Designing a minibinder against a Phycisphaerae protein-tyrosine-phosphatase

Target protein-tyrosine-phosphatase, possibly a single domain: MAKTSVLFVCMGNICRSPAAESFFRKEVELAGLSTSFDIDSAGTGGWHKGAPPDSRMQEAAEKQGLYISGSARQVCKADFDHFDWIFCMDDDNYANLMSMGANPKSTFKLLPFTGHDSIEDVPDPYYGGEEGFNFVVRLIHEASKKLLNKLT

Starting binder: ESVEELFERILRRFERFMLELFEYLSEEDQERMMRRFREVVASRDEKAFYNFFKLLEMAVALIIKYDLSDEIQDRLYEFYQELERLFQRWRREQ

Computed backbone of the complex, before any changes:
Amino acid sequence: MAKTSVLFVCMGNICRSPAAESFFRKEVELAGLSTSFDIDSAGTGGWHKGAPPDSRMQEAAEKQGLYISGSARQVCKADFDHFDWIFCMDDDNYANLMSMGANPKSTFKLLPFTGHDSIEDVPDPYYGGEEGFNFVVRLIHEASKKLLNKLT
Amino acid sequence: ESVEELFERILRRFERFMLELFEYLSEEDQERMMRRFREVVASRDEKAFYNFFKLLEMAVALIIKYDLSDEIQDRLYEFYQELERLFQRWRREQ
């Protein structure tokens, strides 16, 4: 059977998108669907190629019983042909993906797609958002659970 | 030299780099980039850094859109590294 391919995208691929990848992968595993999904993450900026998840983001995840893994990479045009679904974190990610040639029929902001009522963007905790890493971890984890229901 | 003075110096150097990029870009993309640049100029403190990082992200997306050279991307990465170091210094001084 063909796999459903899902890519999560943020700016740096060290905070929001590796968390989304890891949390969604865990939900897929708990549902017994590991062979049905191909899951990855990438960054629009490319700044942190090869880097592990940000230690502050990892610490916040661990406090909530969650785990983040990954090695940062830059999104590339081949991703737009490979992935059935591309989920980004905020309006800037979306605009930049559109500039790069992403397909608007398969590219969405994570929170609106999963039906979040009051927040449309996952805030970037790295650059001085007043929202903590803990808030962003919880927000992405809740979205990852809803996402599985939407994609199955 | 103060964080503010260093920020202004990085921004002036980036403006020259941005004008070089414009030679490759459509008028629409030039205006998108200029609009973000003006937001950086109009911003202070934390918001100025945030807007500048977003400007750098836009520059990456446009370099990819127009298939510009690795050399150009490396020059942009140098701006990122400088801005990142300055941002960390700014945070420590708050």
């Amino acid at each position: 059977m063909a796999k459903t391919s899902v890519l999560f995208v943020c700016m740096g691929n060290i905070c929001r998108s590796p968390a989304a990848e890891s949390f969604f992968r865990k939900e897929v595993e708990l549902a017994g669907l590991s062979t049905s999904f191909d899951i990855d993450s990438a960054g629009t900026g490319g700044w942190h190629k090869g880097a592990p998840p940000d230690s502050r983001m990892q610490e916040a995840a661990e406090k909530q019983g969650l785990y983040i893994s990954g090695s940062a990479r830059q999104v590339c045009k081949a991703d737009f042909d490979h992935f059935d679904w591309i989920f980004c974190m905020d309006d800037d990610n979306y605009a930049n993906l559109m500039s790069m040639g992403a397909n608007p029929k398969s590219t969405f902001k994570l929170l609106p797609f999963t039906g979040h009522d009051s927040i449309e963007d996952v805030p970037d905790p790295y650059y001085g958002g007043e929202e903590g890493f803990n808030f962003v971890v919880r927000l992405i984890h809740e979205a990852s659970k809803k996402l599985l229901n939407k994609l199955t | 030299e103060s964080v503010e003075e260093l920020f202004e110096r990085i921004l002036r150097r980036f403006e020259r780099f941005m004008l070089e990029l414009f030679e490759y870009l459509s008028e629409e993309d030039q205006e998108r980039m200029m609009r973000r640049f003006r937001e950086v100029v109009a911003s202070r403190d934390e918001k100025a850094f945030y807007n500048f990082f977003k400007l750098l992200e836009m520059a990456v997306a446009l370099i990819i859109k127009y298939d510009l050279s690795d050399e150009i991307q490396d020059r942009l990465y140098e701006f990122y590294q400088e801005l990142e170091r300055l941002f960390q210094r700014w945070r420590r001084e708050q």

Every structure and binding effect described here was predicted by computation, and none was measured.

1. The first mutant made A61S, L76K and E84Q in the starting binder, which served as the parent, meaning the best design so far. A61 had rested against target N96 and M100, L76 against target W47, and E84 had hydrogen-bonded to target Y126. The mutant ranked far lower and could not be placed reliably on the target. Putting polar groups at two nonpolar contacts may have been costly, but no edit could be singled out.

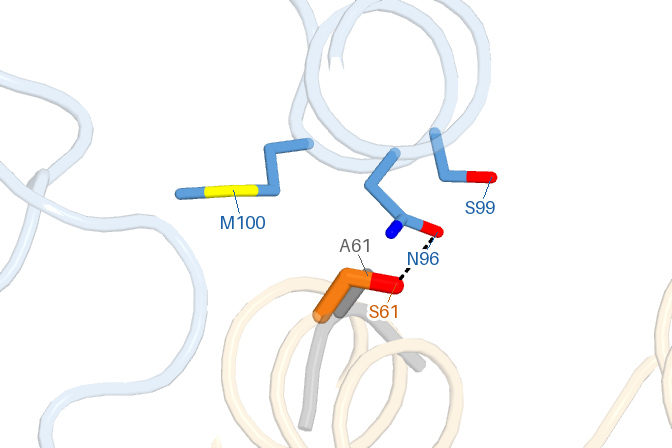
Binder edit A61S near target N96, S99 and M100, with the old side chain gray, the new one orange and the target's residues blue. Throughout, dashed lines are the polar contacts of just the one model drawn; the text follows the consensus of the predictions, so the two can differ.

2. I64M replaced a helix 3 residue lying against target K77 and M100, and Y80H replaced a helix 4 residue that touched target W47 and hydrogen-bonded to H48. Predicted binding was stronger, and this mutant became the parent. M64 kept only M100, H80 kept only W47, and binder L76 lost touch with W47. These losses did not explain the gain, though a flexible methionine or a smaller ring may have fitted more easily.

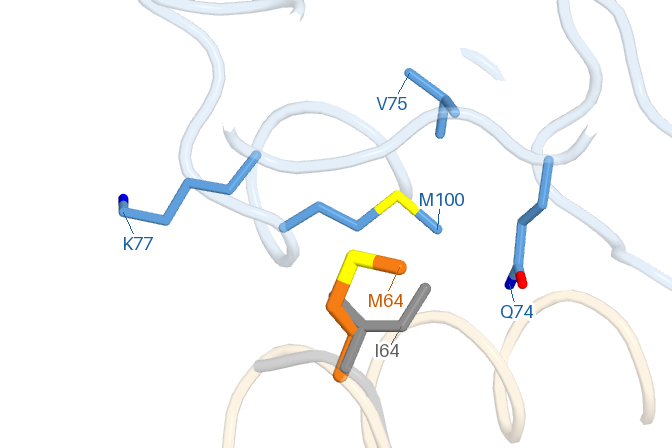
Binder edit I64M beside target Q74, V75, K77 and M100.

3. F53W, K54P and K65G all fell in helix 3, where F53 had met target Y127, K54 had formed a salt bridge with target D92, and K65 had touched target S99. The calculation strongly disfavored the mutant and found no dependable pose. Proline and glycine both tend to destabilize helices, so the binding helix itself may have suffered.

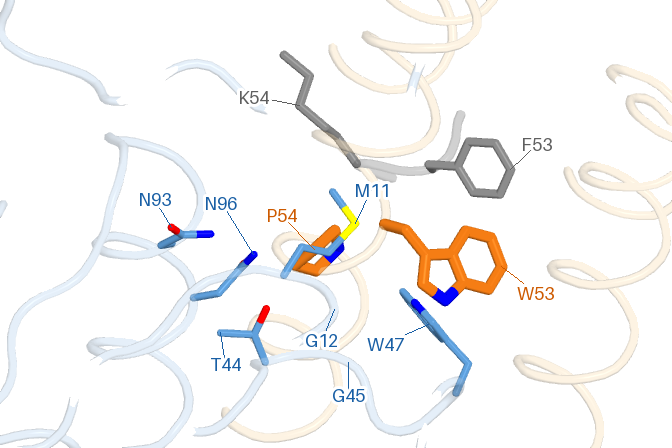
Binder edits K54P and F53W overlaid on the parent's pose, with target M11, G12, T44, G45, W47, N93 and N96.

4. K54L and E57L replaced two charged residues. K54 had paired with target D92, while E57 had hydrogen-bonded to target T44, N93 and N96 and lain against M11 and W47. The result ranked far worse. L54 still touched D92, and L57 touched M11 and W47, but the salt bridge and those hydrogen bonds were gone. Leucine probably left the target's polar groups covered without partners.

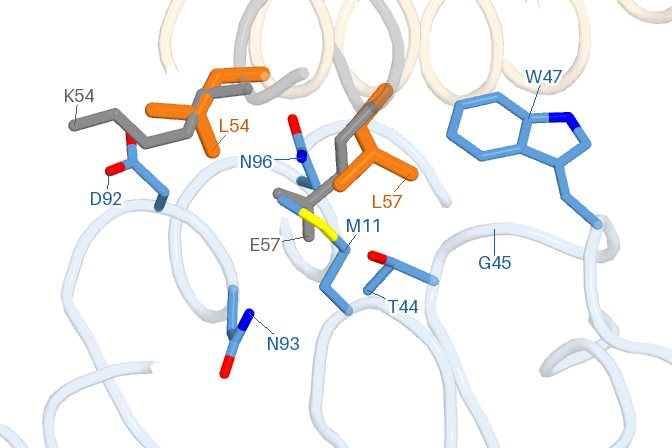
Binder edits E57L and K54L with target M11, T44, G45, W47, D92, N93 and N96.

5. E57Y, K65H and F87L altered the glutamate bonded to target T44, N93 and N96, the lysine beside target S99, and a phenylalanine against target Y127. This was a much poorer predicted binder, with no trustworthy pose. A bulky tyrosine seemed unlikely to reproduce the bonds of E57, although the other edits could also have contributed.

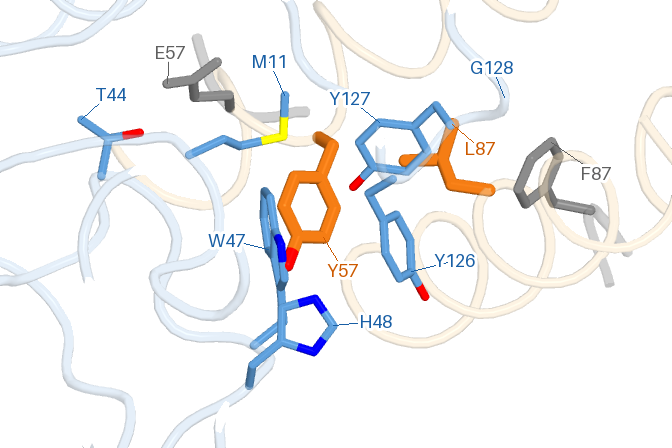
Binder edits E57Y and F87L overlaid on the parent's pose, with target M11, T44, W47, H48, Y126, Y127 and G128.

6. E46V changed a residue that only grazed target Y127 and G128, while L56F and H80Y changed two that leaned on target W47. The ranking was essentially unchanged, and the parent was kept. V46 settled against Y127, both new rings met W47, and Y80 regained its hydrogen bond to target H48. Binder E84 and R91 each lost a contact with target Y126, so gains and losses may have cancelled.

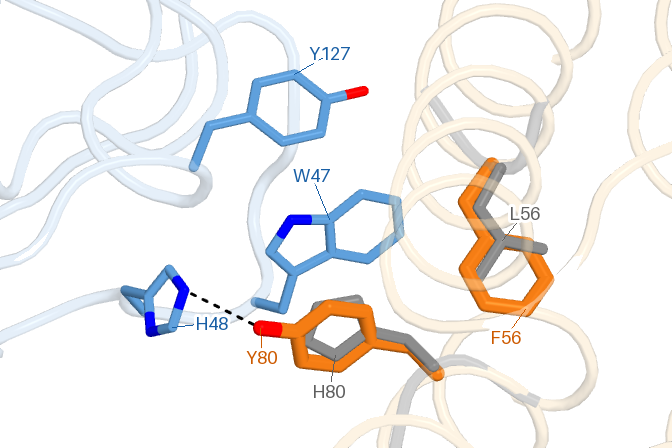
Binder edits H80Y and L56F with target W47, H48 and Y127.

7. V60L, M64F and H80Y enlarged three side chains. V60 and H80 had touched target W47, and M64 had touched target M100. Predicted binding was much weaker. Yet L60 added target G45, F64 added C76 and K77, and Y80 bonded to H48, while binder R91 lost its bond to the target Y126 backbone. Since H80Y had been tolerated in mutant 6, crowding at 60 or 64 was the likelier cause.

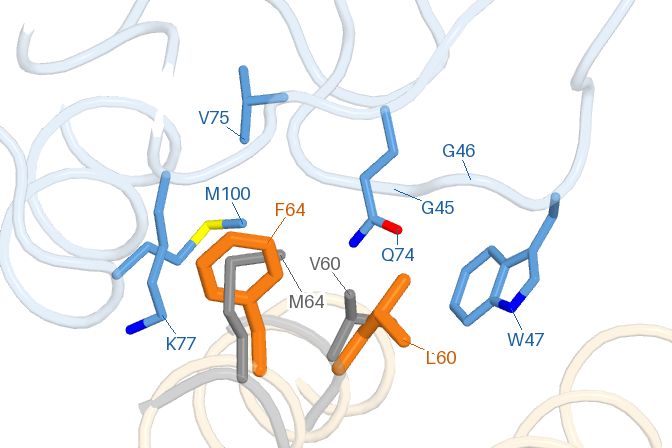
Binder edits M64F and V60L with target G45, G46, W47, Q74, V75, K77 and M100.

8. L56F and A61L added bulk to helix 3, where L56 had contacted target W47 and A61 had contacted target N96 and M100. The mutant ranked far below the parent. F56 stayed on W47 and L61 also reached target T44, but binder E57 lost its bond to target N93, and binder K65 left target S99. With L56F tolerated in mutant 6, suspicion fell on L61, which may have wedged the helix away.

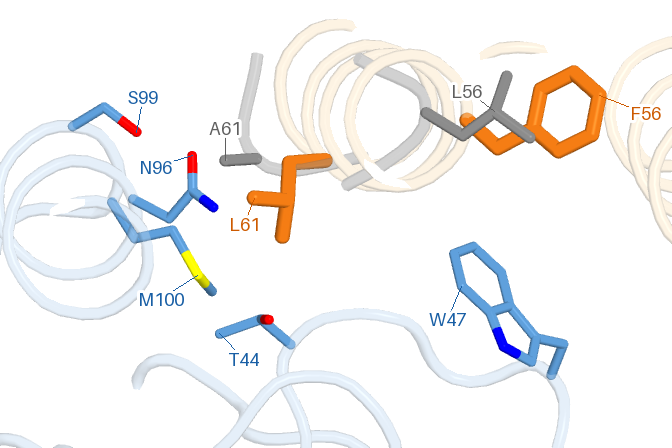
Binder edits A61L and L56F with target T44, W47, N96, S99 and M100.

9. R32D replaced a helix 2 arginine hydrogen-bonded to target S99, and F87I replaced a ring resting on target Y127. The pair was disfavored by the calculation. D32 made no lasting contact, and I87 scarcely reached Y127. Both side chains were probably too short for the original interactions.

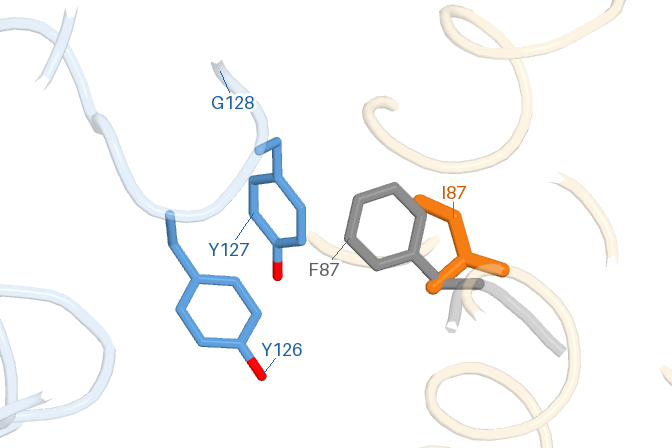
Binder edit F87I with target Y126, Y127 and G128.

10. E84D alone shortened the helix 4 glutamate that lay against target Y126 and hydrogen-bonded to it. This mutant ranked higher and became the parent. D84 kept the hydrogen bond without the packing, binder K54 pressed against target D92, and binder Y77 gained a bond to the target G46 backbone. Aspartate may have held the same carboxylate with less flexibility to lose, allowing the binder to settle differently.

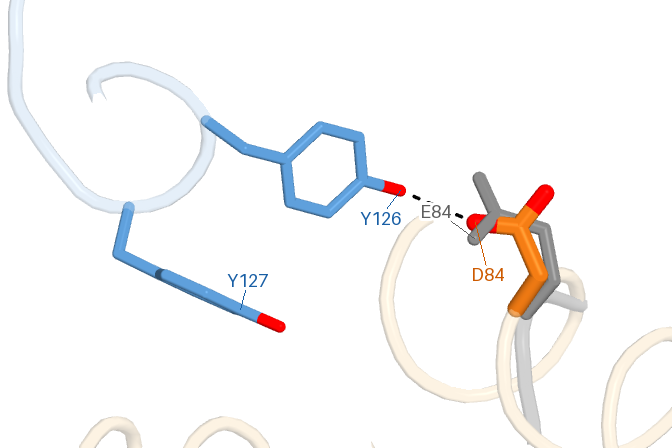
Binder edit E84D with target Y126 and Y127.

11. Y77T, another lone edit, removed a binder tyrosine that covered target G46 and W47 and hydrogen-bonded to Q74 and the G46 backbone. Predicted binding weakened. T77 only brushed W47, and binder H80 lost a hydrogen bond to that tryptophan. Threonine retained a hydroxyl but apparently lacked the reach and flat surface this loop called for.

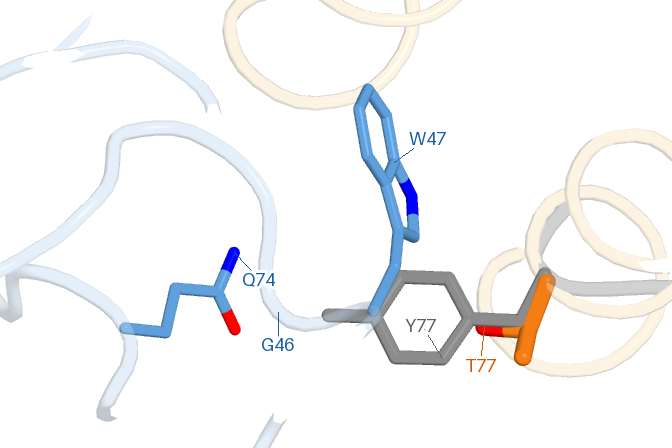
Binder edit Y77T with target G46, W47 and Q74.

12. E57Q, A61S and Y77D were made together. E57 had bonded to target T44, N93 and N96, A61 had touched N96 and M100, and Y77 had engaged G46, W47 and Q74. The combination ranked much worse. Q57 bonded to target T44 and G45 but lost both asparagines, S61 bonded to N96, and D77 hardly met W47. Binder D84 and R91 also lost their bonds to target Y126. The new hydrogen bonds presumably could not replace the old network and the tyrosine ring.

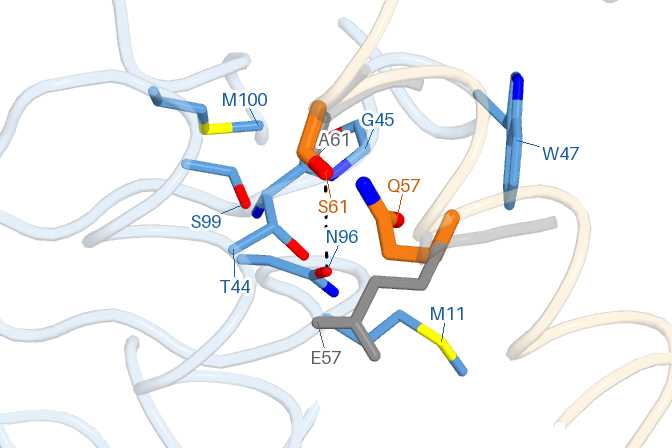
Binder edits E57Q and A61S with target M11, T44, G45, W47, N96, S99 and M100.

13. R36E, Y50P and D84A changed a salt bridge partner of target D92, a ring on target Y127, and a hydrogen-bond partner of target Y126, respectively. The calculation heavily disfavored this mutant. P50 still touched Y127, but E36 and A84 had no steady partners. Charge reversal near D92, proline in helix 3 and the missing carboxylate were all plausible causes.

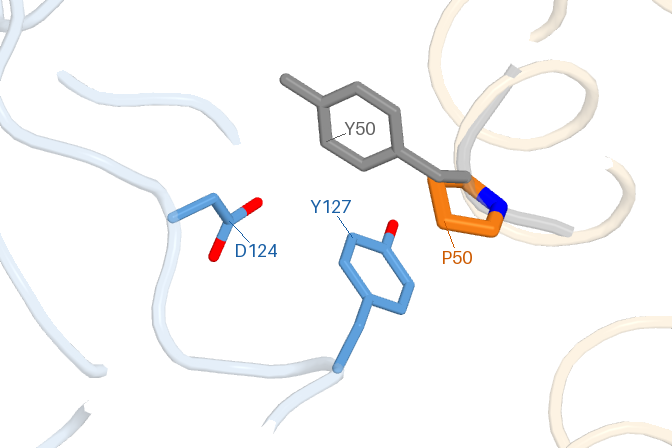
Binder edit Y50P with target D124 and Y127.

14. Y50E, V60A and Q81H replaced a residue on target Y127, one on target W47, and one with no stable target contact. The mutant was a better predicted binder and became the parent. E50 and A60 kept the same partners, and H81 remained unengaged. Binder M64 gained target Q74, and binder L76 returned to W47. Alanine may have let the helices sit closer, consistent with the suspected crowding in mutant 7, but its effect was not isolated.

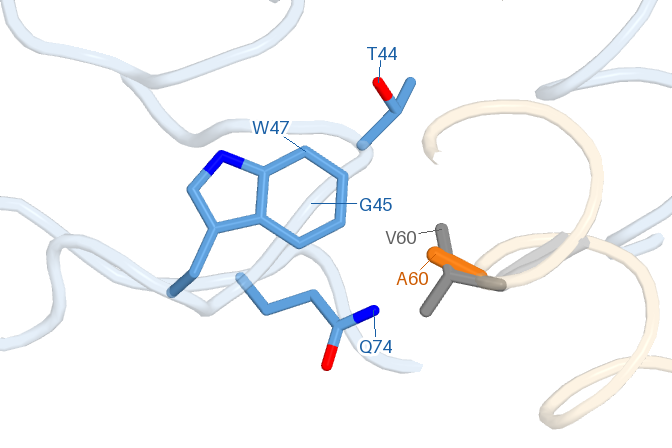
Binder edit V60A with target T44, G45, W47 and Q74.

15. E46Y, A61E and R91E came next. E46 had touched target Y127, A61 had faced target N96 and M100, and R91 had bonded to the target Y126 backbone while lying near the like-charged target R56. The mutant ranked far lower, and its pose was uncertain. Any relief of repulsion was perhaps outweighed by forcing a charge into the snug site at 61, or by losing the backbone bond.

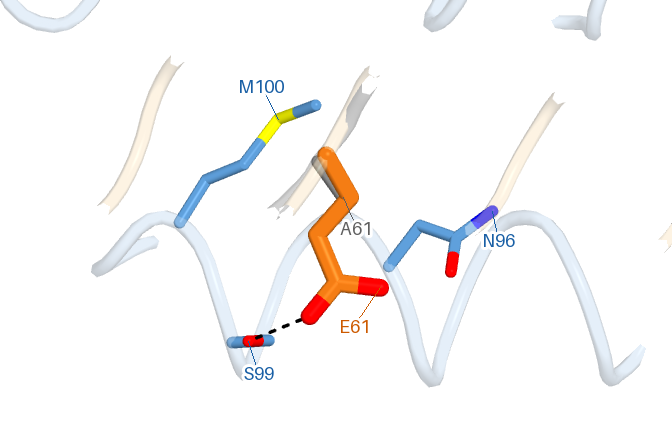
Binder edit A61E with target N96, S99 and M100.

Mutant 14 was the best design overall, carrying Y50E, V60A, I64M, Y80H, Q81H and E84D. It ranked far better than the start, and its interface was predicted with confidence.

Final binder: ESVEELFERILRRFERFMLELFEYLSEEDQERMMRRFREVVASRDEKAFENFFKLLEMAAALIMKYDLSDEIQDRLYEFHHELDRLFQRWRREQ

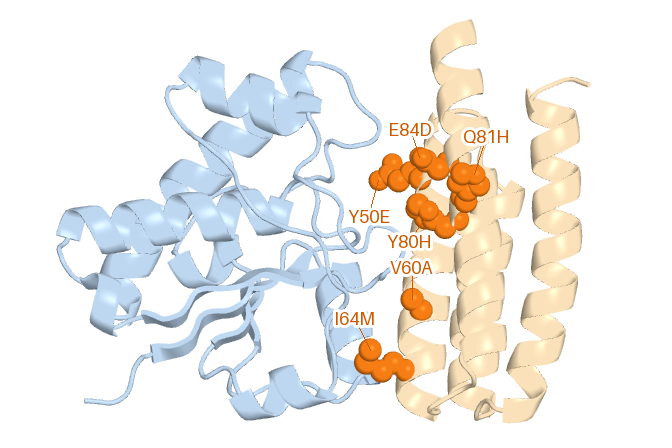
The final complex, with the target pale blue, the binder pale orange and side chains that differ from the start shown as orange spheres.

The predictions favored an interface carried by binder helices 3 and 4. At its center, glutamate at 57 bonded to target T44, N93 and N96. Alanines at 60 and 61 sat against target W47 and N96/M100, with methionine at 64 beside M100. Binder L56, L76, Y77 and H80 also surrounded W47, and a lone edit supported tyrosine over threonine at 77. The other lone edit favored aspartate over glutamate at 84, facing target Y126. Binder F53 and F87 offered rings to target Y127, while R36 and K54 offered positive charge to target D92.

The calculations argued against replacing binder E57 or A61, enlarging 60 and 64 together, shortening Y77, removing the positive charges near target D92, and putting proline or glycine in helix 3. Most of these warnings came from combined edits, so the blame on any one position remained an inference.